Changing a minibinder against aspartate kinase

The target is a bacterial aspartate kinase.

Target sequence: MAGERDLDELLSGLDPVRNPGRYVYCTLPGRVPAGLRPVVTVAEPEGVTFVVAQEEADALGLPYGYVAAWLTLRVHSALEAVGLTAAVAAALAERGISCNVVAGFHHDHLFVPVDEADRAVEALDSLAASRS

Starting binder sequence: NEELKSVEEVLEIIEELKEEGFNFKFLVGEEDENGISEADVFIQDSDGNFVDVLYFDASEEEAERVLAVIER

Computed backbone of the complex, before any changes:
């Protein structure tokens, strides 16, 4: 039940942080390979989608196209909070930056094109400044 | 989900593809209560690109058999 619900508090305190490394989206028809440490795993009818460090995918020769930076919003948000994902996505869309959002138990996470990561952080910092 | 292969099917495929110049990466998960692990054989071309994956469940002995054929 921990986590902030007030949209203005959430946005003013977003605190976006870029995690080290480069991340890729992979898929396999069965299961996540043993020994990998995915940041995200999603079960789909076609098989499993998983997000892993680029070097883990390269070690297995796994194909991918989208190379991402992993951002974490350090603000603690409640899962039932309304509007946070929309505001974040809109701020990035205004700058032409795609993002993929994953809600964690403690934080929201974003995957953005690796070559736009700095611009994405700047956009989110600006969003936060505009609400304070 | 993809259907699991038998160890014998996996061994046959590996031996056949080795003769054709394919490479393999073998990953084995943690053993369950019965000593069985999830096992995956990744098939790669000569440049290291992913071609296919074979899924099977293996005892320690079965996994050792597969690894021996890969490394042979």
């Amino acid at each position: 039940m921990a986590g902030e619900r007030d949209l203005d508090e959430l946005l003013s305190g977003l605190d976006p942080v870029r995690n080290p490394g480069r991340y890729v989206y992979c898929t396999l028809p069965g299961r996540v390979p043993a020994g990998l440490r995915p940041v995200v795993t999603v079960a789909e009818p076609e098989g499993v989608t998983f997000v892993v460090a680029q070097e883990e995918a390269d070690a297995l020769g796994l194909p991918y196209g989208y190379v991402a930076a992993w951002l974490t919003l350090r603000v603690h948000s409640a899962l039932e909070a309304v509007g946070l994902t929309a505001a974040v996505a809109a701020a990035l869309a205004e700058r032409g930056i795609s993002c993929n959002v994953v809600a964690g138990f403690h934080h929201d996470h974003l995957f953005v094109p690796v070559d736009e990561a700095d611009r994405a952080v700047e956009a989110l910092d600006s969003l936060a400044a505009s609400r304070s | 989900n993809e259907e699991l292969k038998s160890v014998e099917e996996v061994l046959e495929i590996i031996e056949e593809l080795k003769e054709e110049g394919f490479n393999f990466k073998f990953l084995v998960g943690e053993e369950d209560e019965n000593g069985i692990s999830e096992a995956d054989v990744f098939i790669q071309d000569s440049d290291g690109n992913f071609v296919d994956v074979l899924y099977f469940d293996a005892s320690e002995e079965e996994a050792e058999r597969v690894l021996a054929v890969i490394e042979r």

Every structure and effect described here is a computer prediction, with nothing measured in a lab.

Trial 1. Binder loop residue N49 only grazes the target's G61. What does N49→D do? Prediction: The effect is neutral, and the starting sequence remains the working design. D49 grazes G61 in the same way, so the added charge probably has little to interact with.

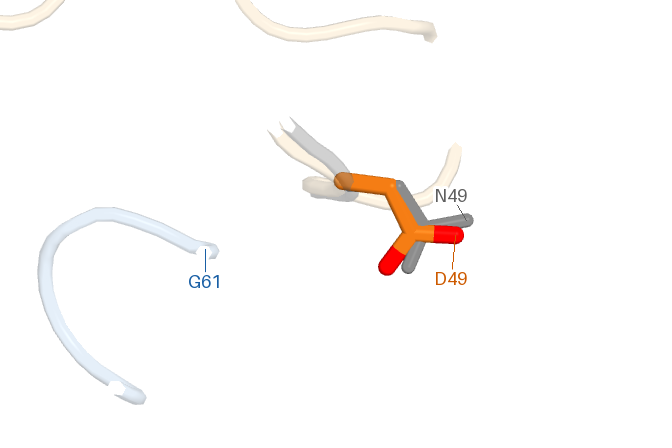
N49→D beside target G61, with the old side chain in gray, the new one in orange and the target in blue. In every panel, a dashed line is a polar contact in that particular model; the text counts only contacts that most of the models share.

Trial 2. In the binder's second strand, A39 makes a backbone hydrogen bond to target R31, and D40 forms a salt bridge with it. What follows from A39→T with D40→E? Prediction: Together they have a neutral effect, and neither is kept. Both links survive, and the longer E40 also touches target P33 and hydrogen-bonds to the backbone of A34, with no evident benefit.

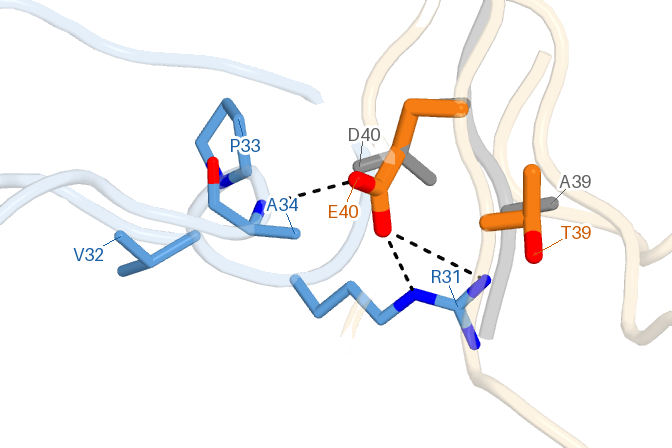
A39→T and D40→E, shown with target R31, V32, P33 and A34.

Trial 3. F56, in the binder's third strand, hydrogen-bonds through its backbone to target R31. How does F56→L fare? Prediction: The effect is positive, and L56 enters the working design. The same backbone bond remains, so the contacts do not explain the gain.

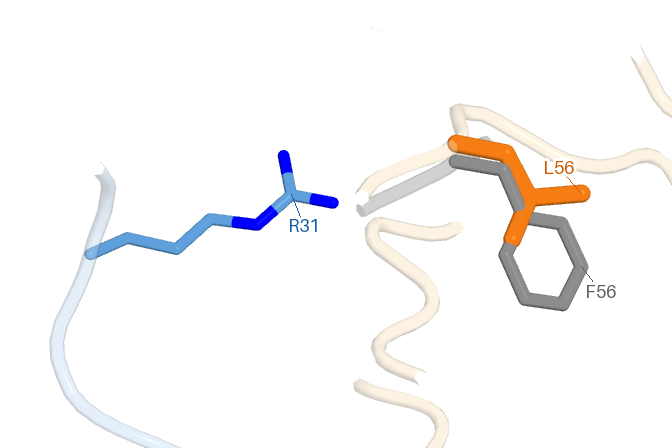
F56→L next to target R31.

Trial 4. Binder loop residue F50 rests against target L28, L62 and P63, and its backbone hydrogen-bonds to that of G61. What happens with F50→I? Prediction: A strongly negative effect rules it out. I50 touches only L62, while binder F42 and Q44 lose their contacts with target L60, and binder V53 leaves target P29. Isoleucine branches close to the backbone, which may distort how this loop sits.

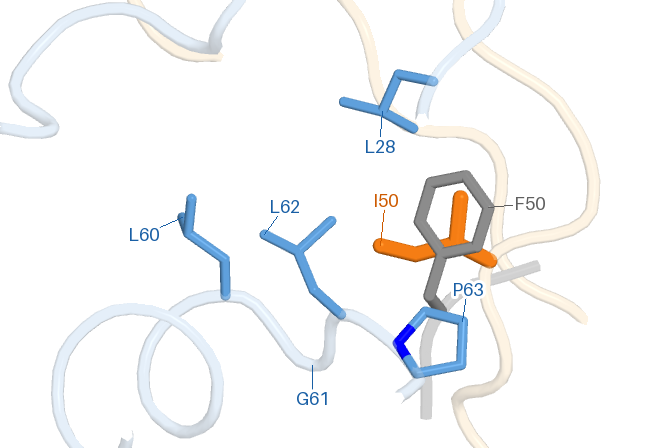
F50→I among target L28, L60, G61, L62 and P63.

Trial 5. In the binder's third strand, Y55 lies against target G30 and R31 and hydrogen-bonds to the G30 backbone. What comes of Y55→W? Prediction: The effect is negative, so Y55 stays. W55 keeps both neighbors and reaches target L28, but loses the hydrogen bond. Elsewhere, binder L27 and D40 gain contacts with target A34, while binder A39 and V53 lose theirs. The larger ring probably cannot stand in for tyrosine's hydroxyl.

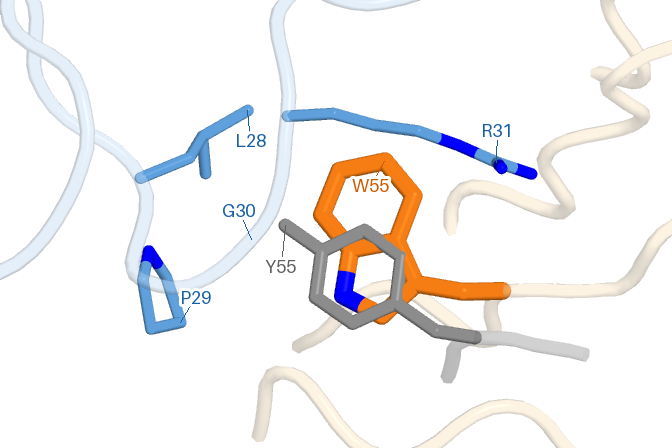
Y55→W with target L28, P29, G30 and R31.

Trial 6. The binder's F50 still spans target L28, L62 and P63 and bonds to G61. What about F50→L? Prediction: This change is neutral and is not adopted. L50 gives up the ring's contacts but touches G61 and retains the backbone bond. An aromatic ring therefore seems dispensable, and leucine, branching farther out than isoleucine, may preserve the loop's shape.

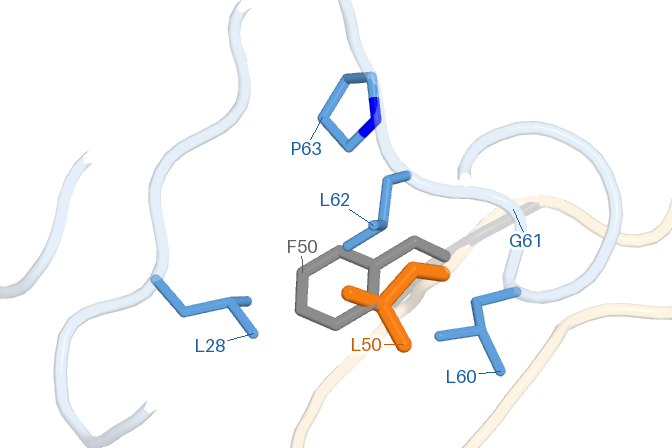
F50→L beside target L28 and the stretch from L60 to P63.

Trial 7. Q44, in the binder's second strand, hydrogen-bonds to the backbone of target L60. Where does Q44→L lead? Prediction: Its effect is positive, and L44 is carried forward. Leucine cannot make that bond and only brushes L60. A less polar side chain may suit this hydrophobic neighborhood, though the contacts give no clear reason.

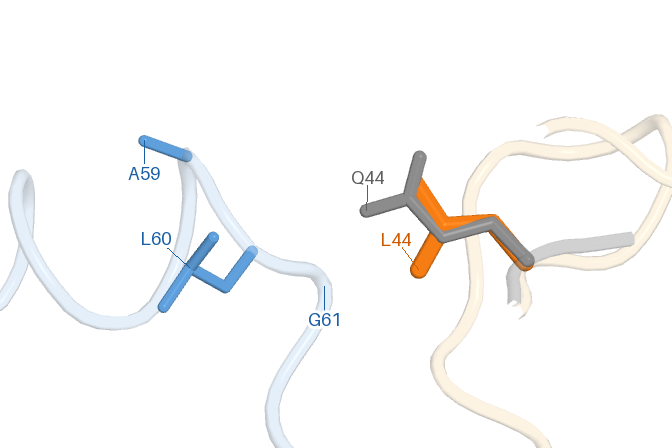
Q44→L near target A59, L60 and G61.

Trial 8. Binder E31, in a loop, and binder E61, in the second helix, have no lasting contact with the target. What do E31→P and E61→A do together? Prediction: The pair is neutral, leaving the working design as it is. Neither new residue engages the target, which probably explains why removing these charges matters little.

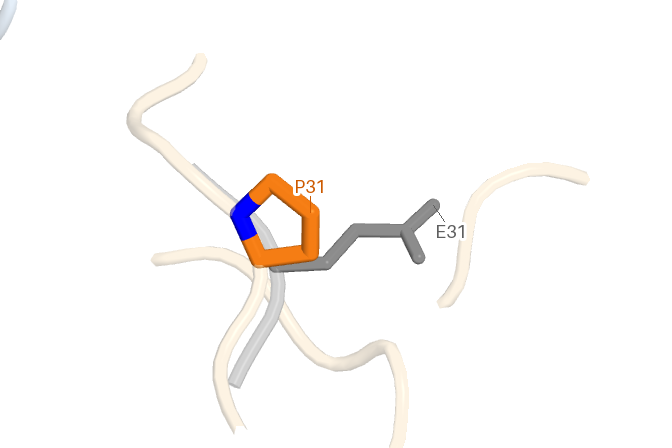
E31→P in the binder, with no target residue near enough to draw.

Trial 9. With L44 in place, binder F50 touches target L28, G61, L62 and P63 and keeps its backbone bond to G61. How does F50→I fare in this setting? Prediction: The effect is again strongly negative, and F50 is retained. I50 meets only L62, binder E38 loses its salt bridge to target R31, and binder F42 parts from target L60. The repeat suggests that isoleucine's shape is the difficulty.

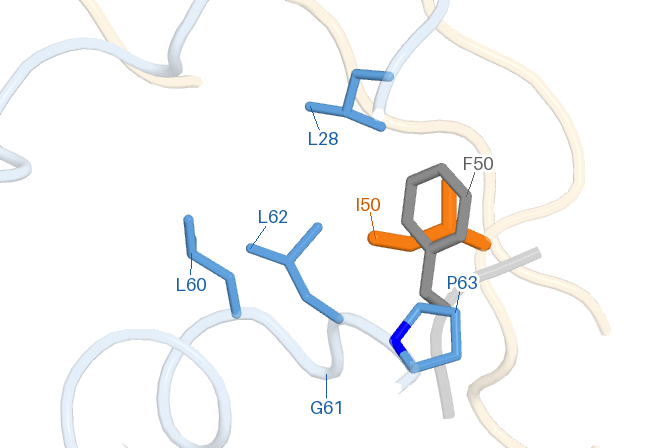
F50→I shown against target L28, L60, G61, L62 and P63.

Trial 10. In the binder's second strand, E38 lies along target R31 and forms a salt bridge with it. What is the effect of E38→D? Prediction: It is neutral, and E38 remains. D38 preserves both interactions, so the shorter acid apparently still reaches the flexible arginine.

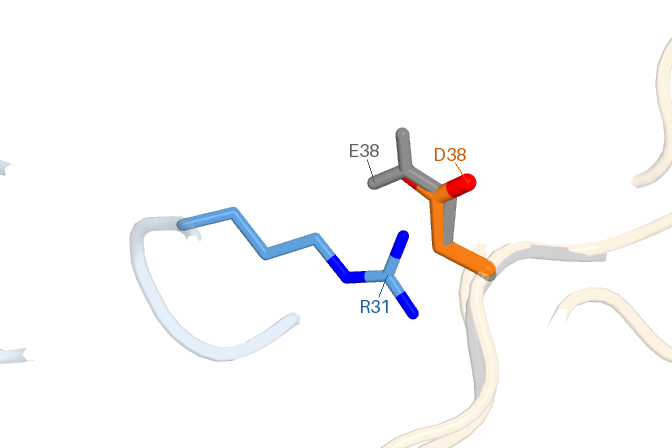
E38→D alongside target R31.

Trial 11. Starting from that same contact and salt bridge between binder E38 and target R31, what does E38→W bring? Prediction: The change has a negative effect and is dropped. W38 still leans on R31 but cannot pair with its charge, and the bulky ring seems to offer no polar interaction in exchange.

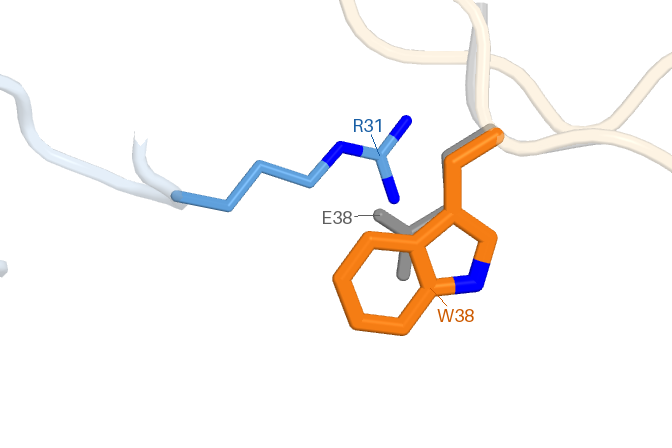
E38→W alongside target R31.

Trial 12. D40, on the same binder strand, also forms a salt bridge with target R31. What happens with D40→Y? Prediction: The effect is strongly negative, and D40 stays. The binder can no longer be placed reliably on the target, so its new contacts are unknown. Lost charge pairing and added bulk are both plausible causes.

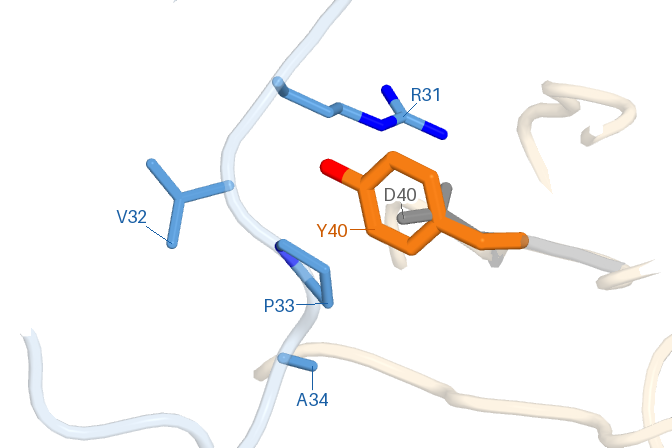
D40→Y, overlaid on the earlier design's pose, with target R31, V32, P33 and A34.

Trial 13. Binder A39 and L56, in the second and third strands, each hydrogen-bond to target R31 through the backbone. What results from A39→E with L56→E? Prediction: The combined effect is strongly negative, and both are discarded. No dependable arrangement of the complex emerges. Two more acids may crowd an already acidic region or unsettle the binder's fold, but neither change can be blamed alone.

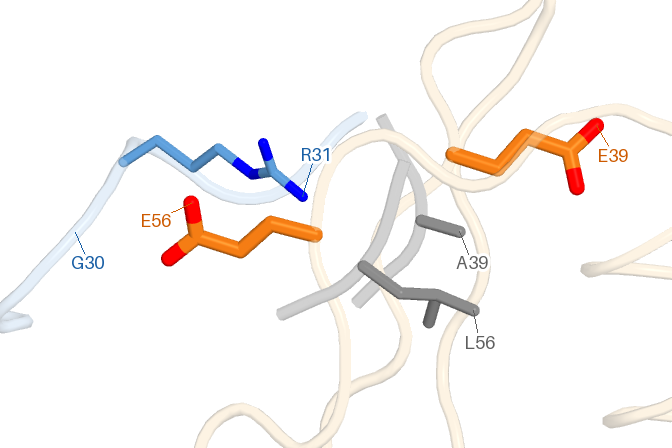
A39→E and L56→E, overlaid on the earlier design's pose, with target G30 and R31.

Trial 14. The binder's Y55 covers target G30 and R31 while bonding to the G30 backbone. How does Y55→Q turn out? Prediction: A strongly negative effect keeps it out of the working design. Q55 bonds to the R31 backbone instead and loses the ring's contacts. Among other shifts, binder D40 trades its salt bridge for contacts with target P33 and A34, and binder F42 leaves target L28. Tyrosine's ring and hydroxyl together may keep the interface aligned.

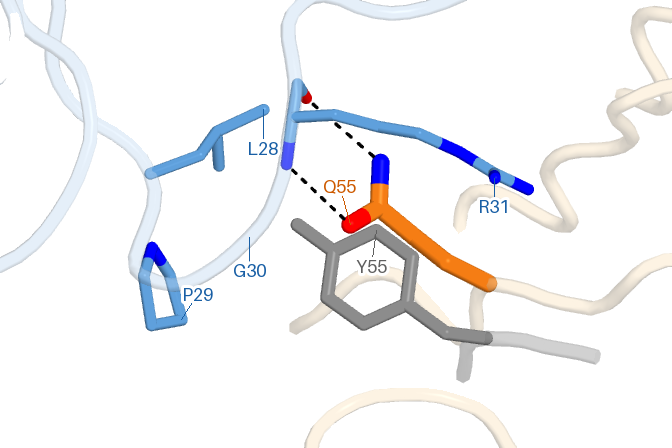
Y55→Q with target L28, P29, G30 and R31.

Trial 15. Binder loop residue E2 touches target P29, while binder E38 has its contact and salt bridge with target R31. What do E2→Y and E38→Q do together? Prediction: The effect is positive, and both join the working design. Y2 settles against target G30 and R31. Q38 gives up the salt bridge but touches R31 and A34 and hydrogen-bonds to the backbone of target V32, while binder A39 loses its bond to R31. Broader coverage of this target loop may explain the gain, which belongs to the pair.

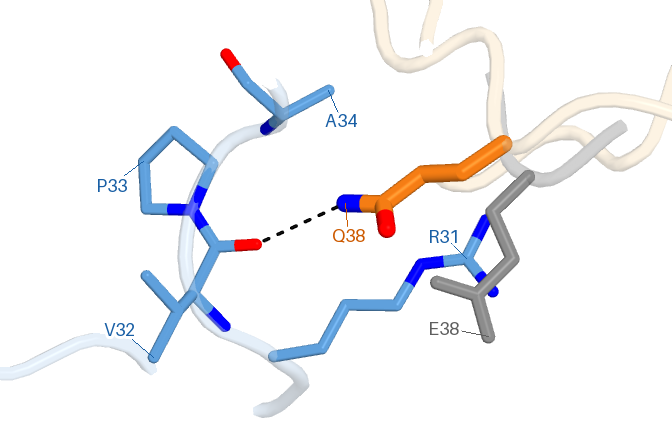
E38→Q beside target R31, V32, P33 and A34.

Trial 16. L27, in the binder's first strand, contacts target L60, and binder D40 pairs with target R31. What follows from L27→Y with D40→E? Prediction: Their effect is strongly negative, so neither is kept. Y27 adds target G35, and E40 keeps the salt bridge while adding P33 and A34. Despite other gained contacts, binder Y2 loses R31, and binder Q38 loses V32 and A34. Since E40 is tolerated in trial 2, the bulky Y27 is the likelier cause, though it is not tested alone.

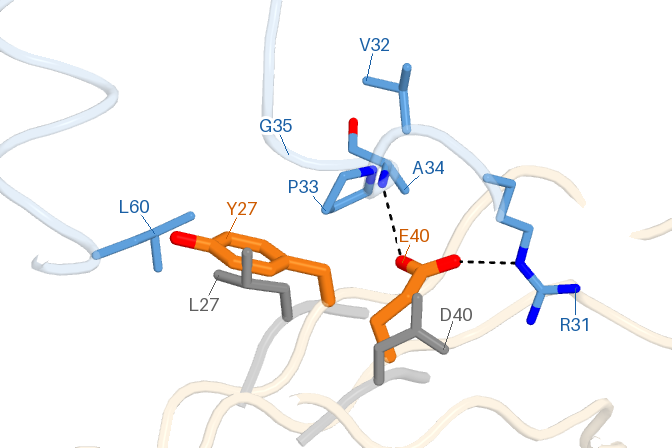
L27→Y and D40→E, with target R31 through G35 and L60.

Trial 17. In the binder's second strand, L44 makes only glancing contact with target L60. What does L44→Y do? Prediction: The effect is neutral, and L44 stays. Y44 rests on L60 and hydrogen-bonds to its backbone. Meanwhile, binder K25 shifts from L60 to the backbone of target A59, and binder F50 loses its contact and bond with target G61. Gains and losses may cancel, and the G61 bond appears not to be essential.

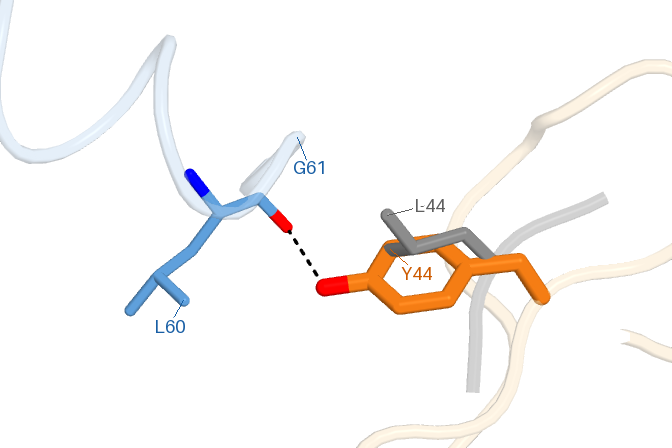
L44→Y near target L60 and G61.

Trial 18. The binder's L27 sits against target L60. What comes of L27→M? Prediction: With a neutral effect, the change is not carried forward. M27 keeps the same contact, suggesting that a flexible hydrophobic side chain of similar size serves equally well.

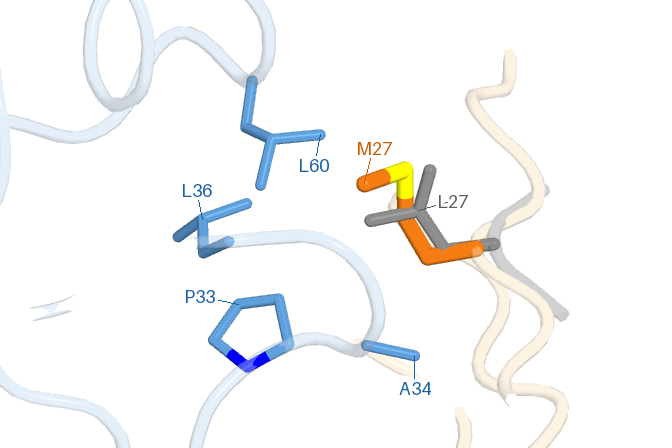
L27→M among target P33, A34, L36 and L60.

The best design overall is the working design from trial 15, which carries E2→Y, E38→Q, Q44→L and F56→L. Relative to the start, the predicted effect is strongly positive, and the interface is modelled with confidence.

Final binder sequence: NYELKSVEEVLEIIEELKEEGFNFKFLVGEEDENGISQADVFILDSDGNFVDVLYLDASEEEAERVLAVIER

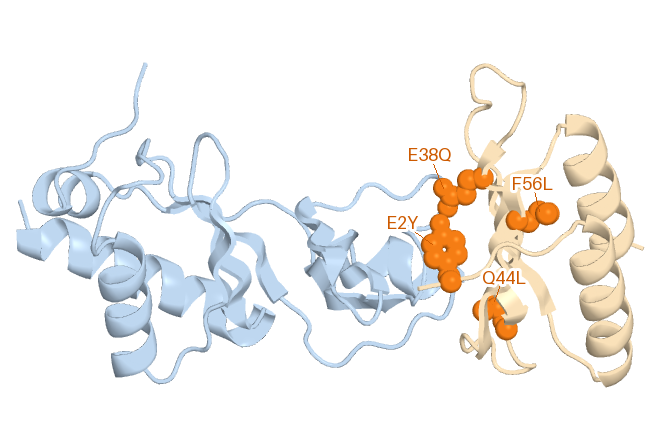
The whole final complex, with the target in pale blue, the binder in pale orange and side chains that differ from the start as orange spheres.

What does this target want from a binder? The predictions favor surrounding target R31 and its loop with varied chemistry. Binder D40 and D57 supply salt bridges, L56 supplies a backbone hydrogen bond, and Y55 both covers the loop and bonds to target G30. Binder Y2 and Q38 are favored as a pair, so position 38 need not always be acidic.

The predictions also favor hydrophobic side chains against target L28, P33, L60, L62 and P63, provided mainly by binder L27, F42 and F50. In the binder, methionine is tolerated at 27 and leucine at 50. Leucine is preferred to phenylalanine at 56 and to glutamine at 44, where tyrosine does about as well as leucine.

The binder changes predicted to be worth avoiding are isoleucine at 50, tryptophan or glutamine at 55, tryptophan at 38 and tyrosine at 40, along with the pairs A39→E with L56→E and L27→Y with D40→E. Added contacts alone do not reliably improve the prediction, so each should be weighed against the contacts it displaces.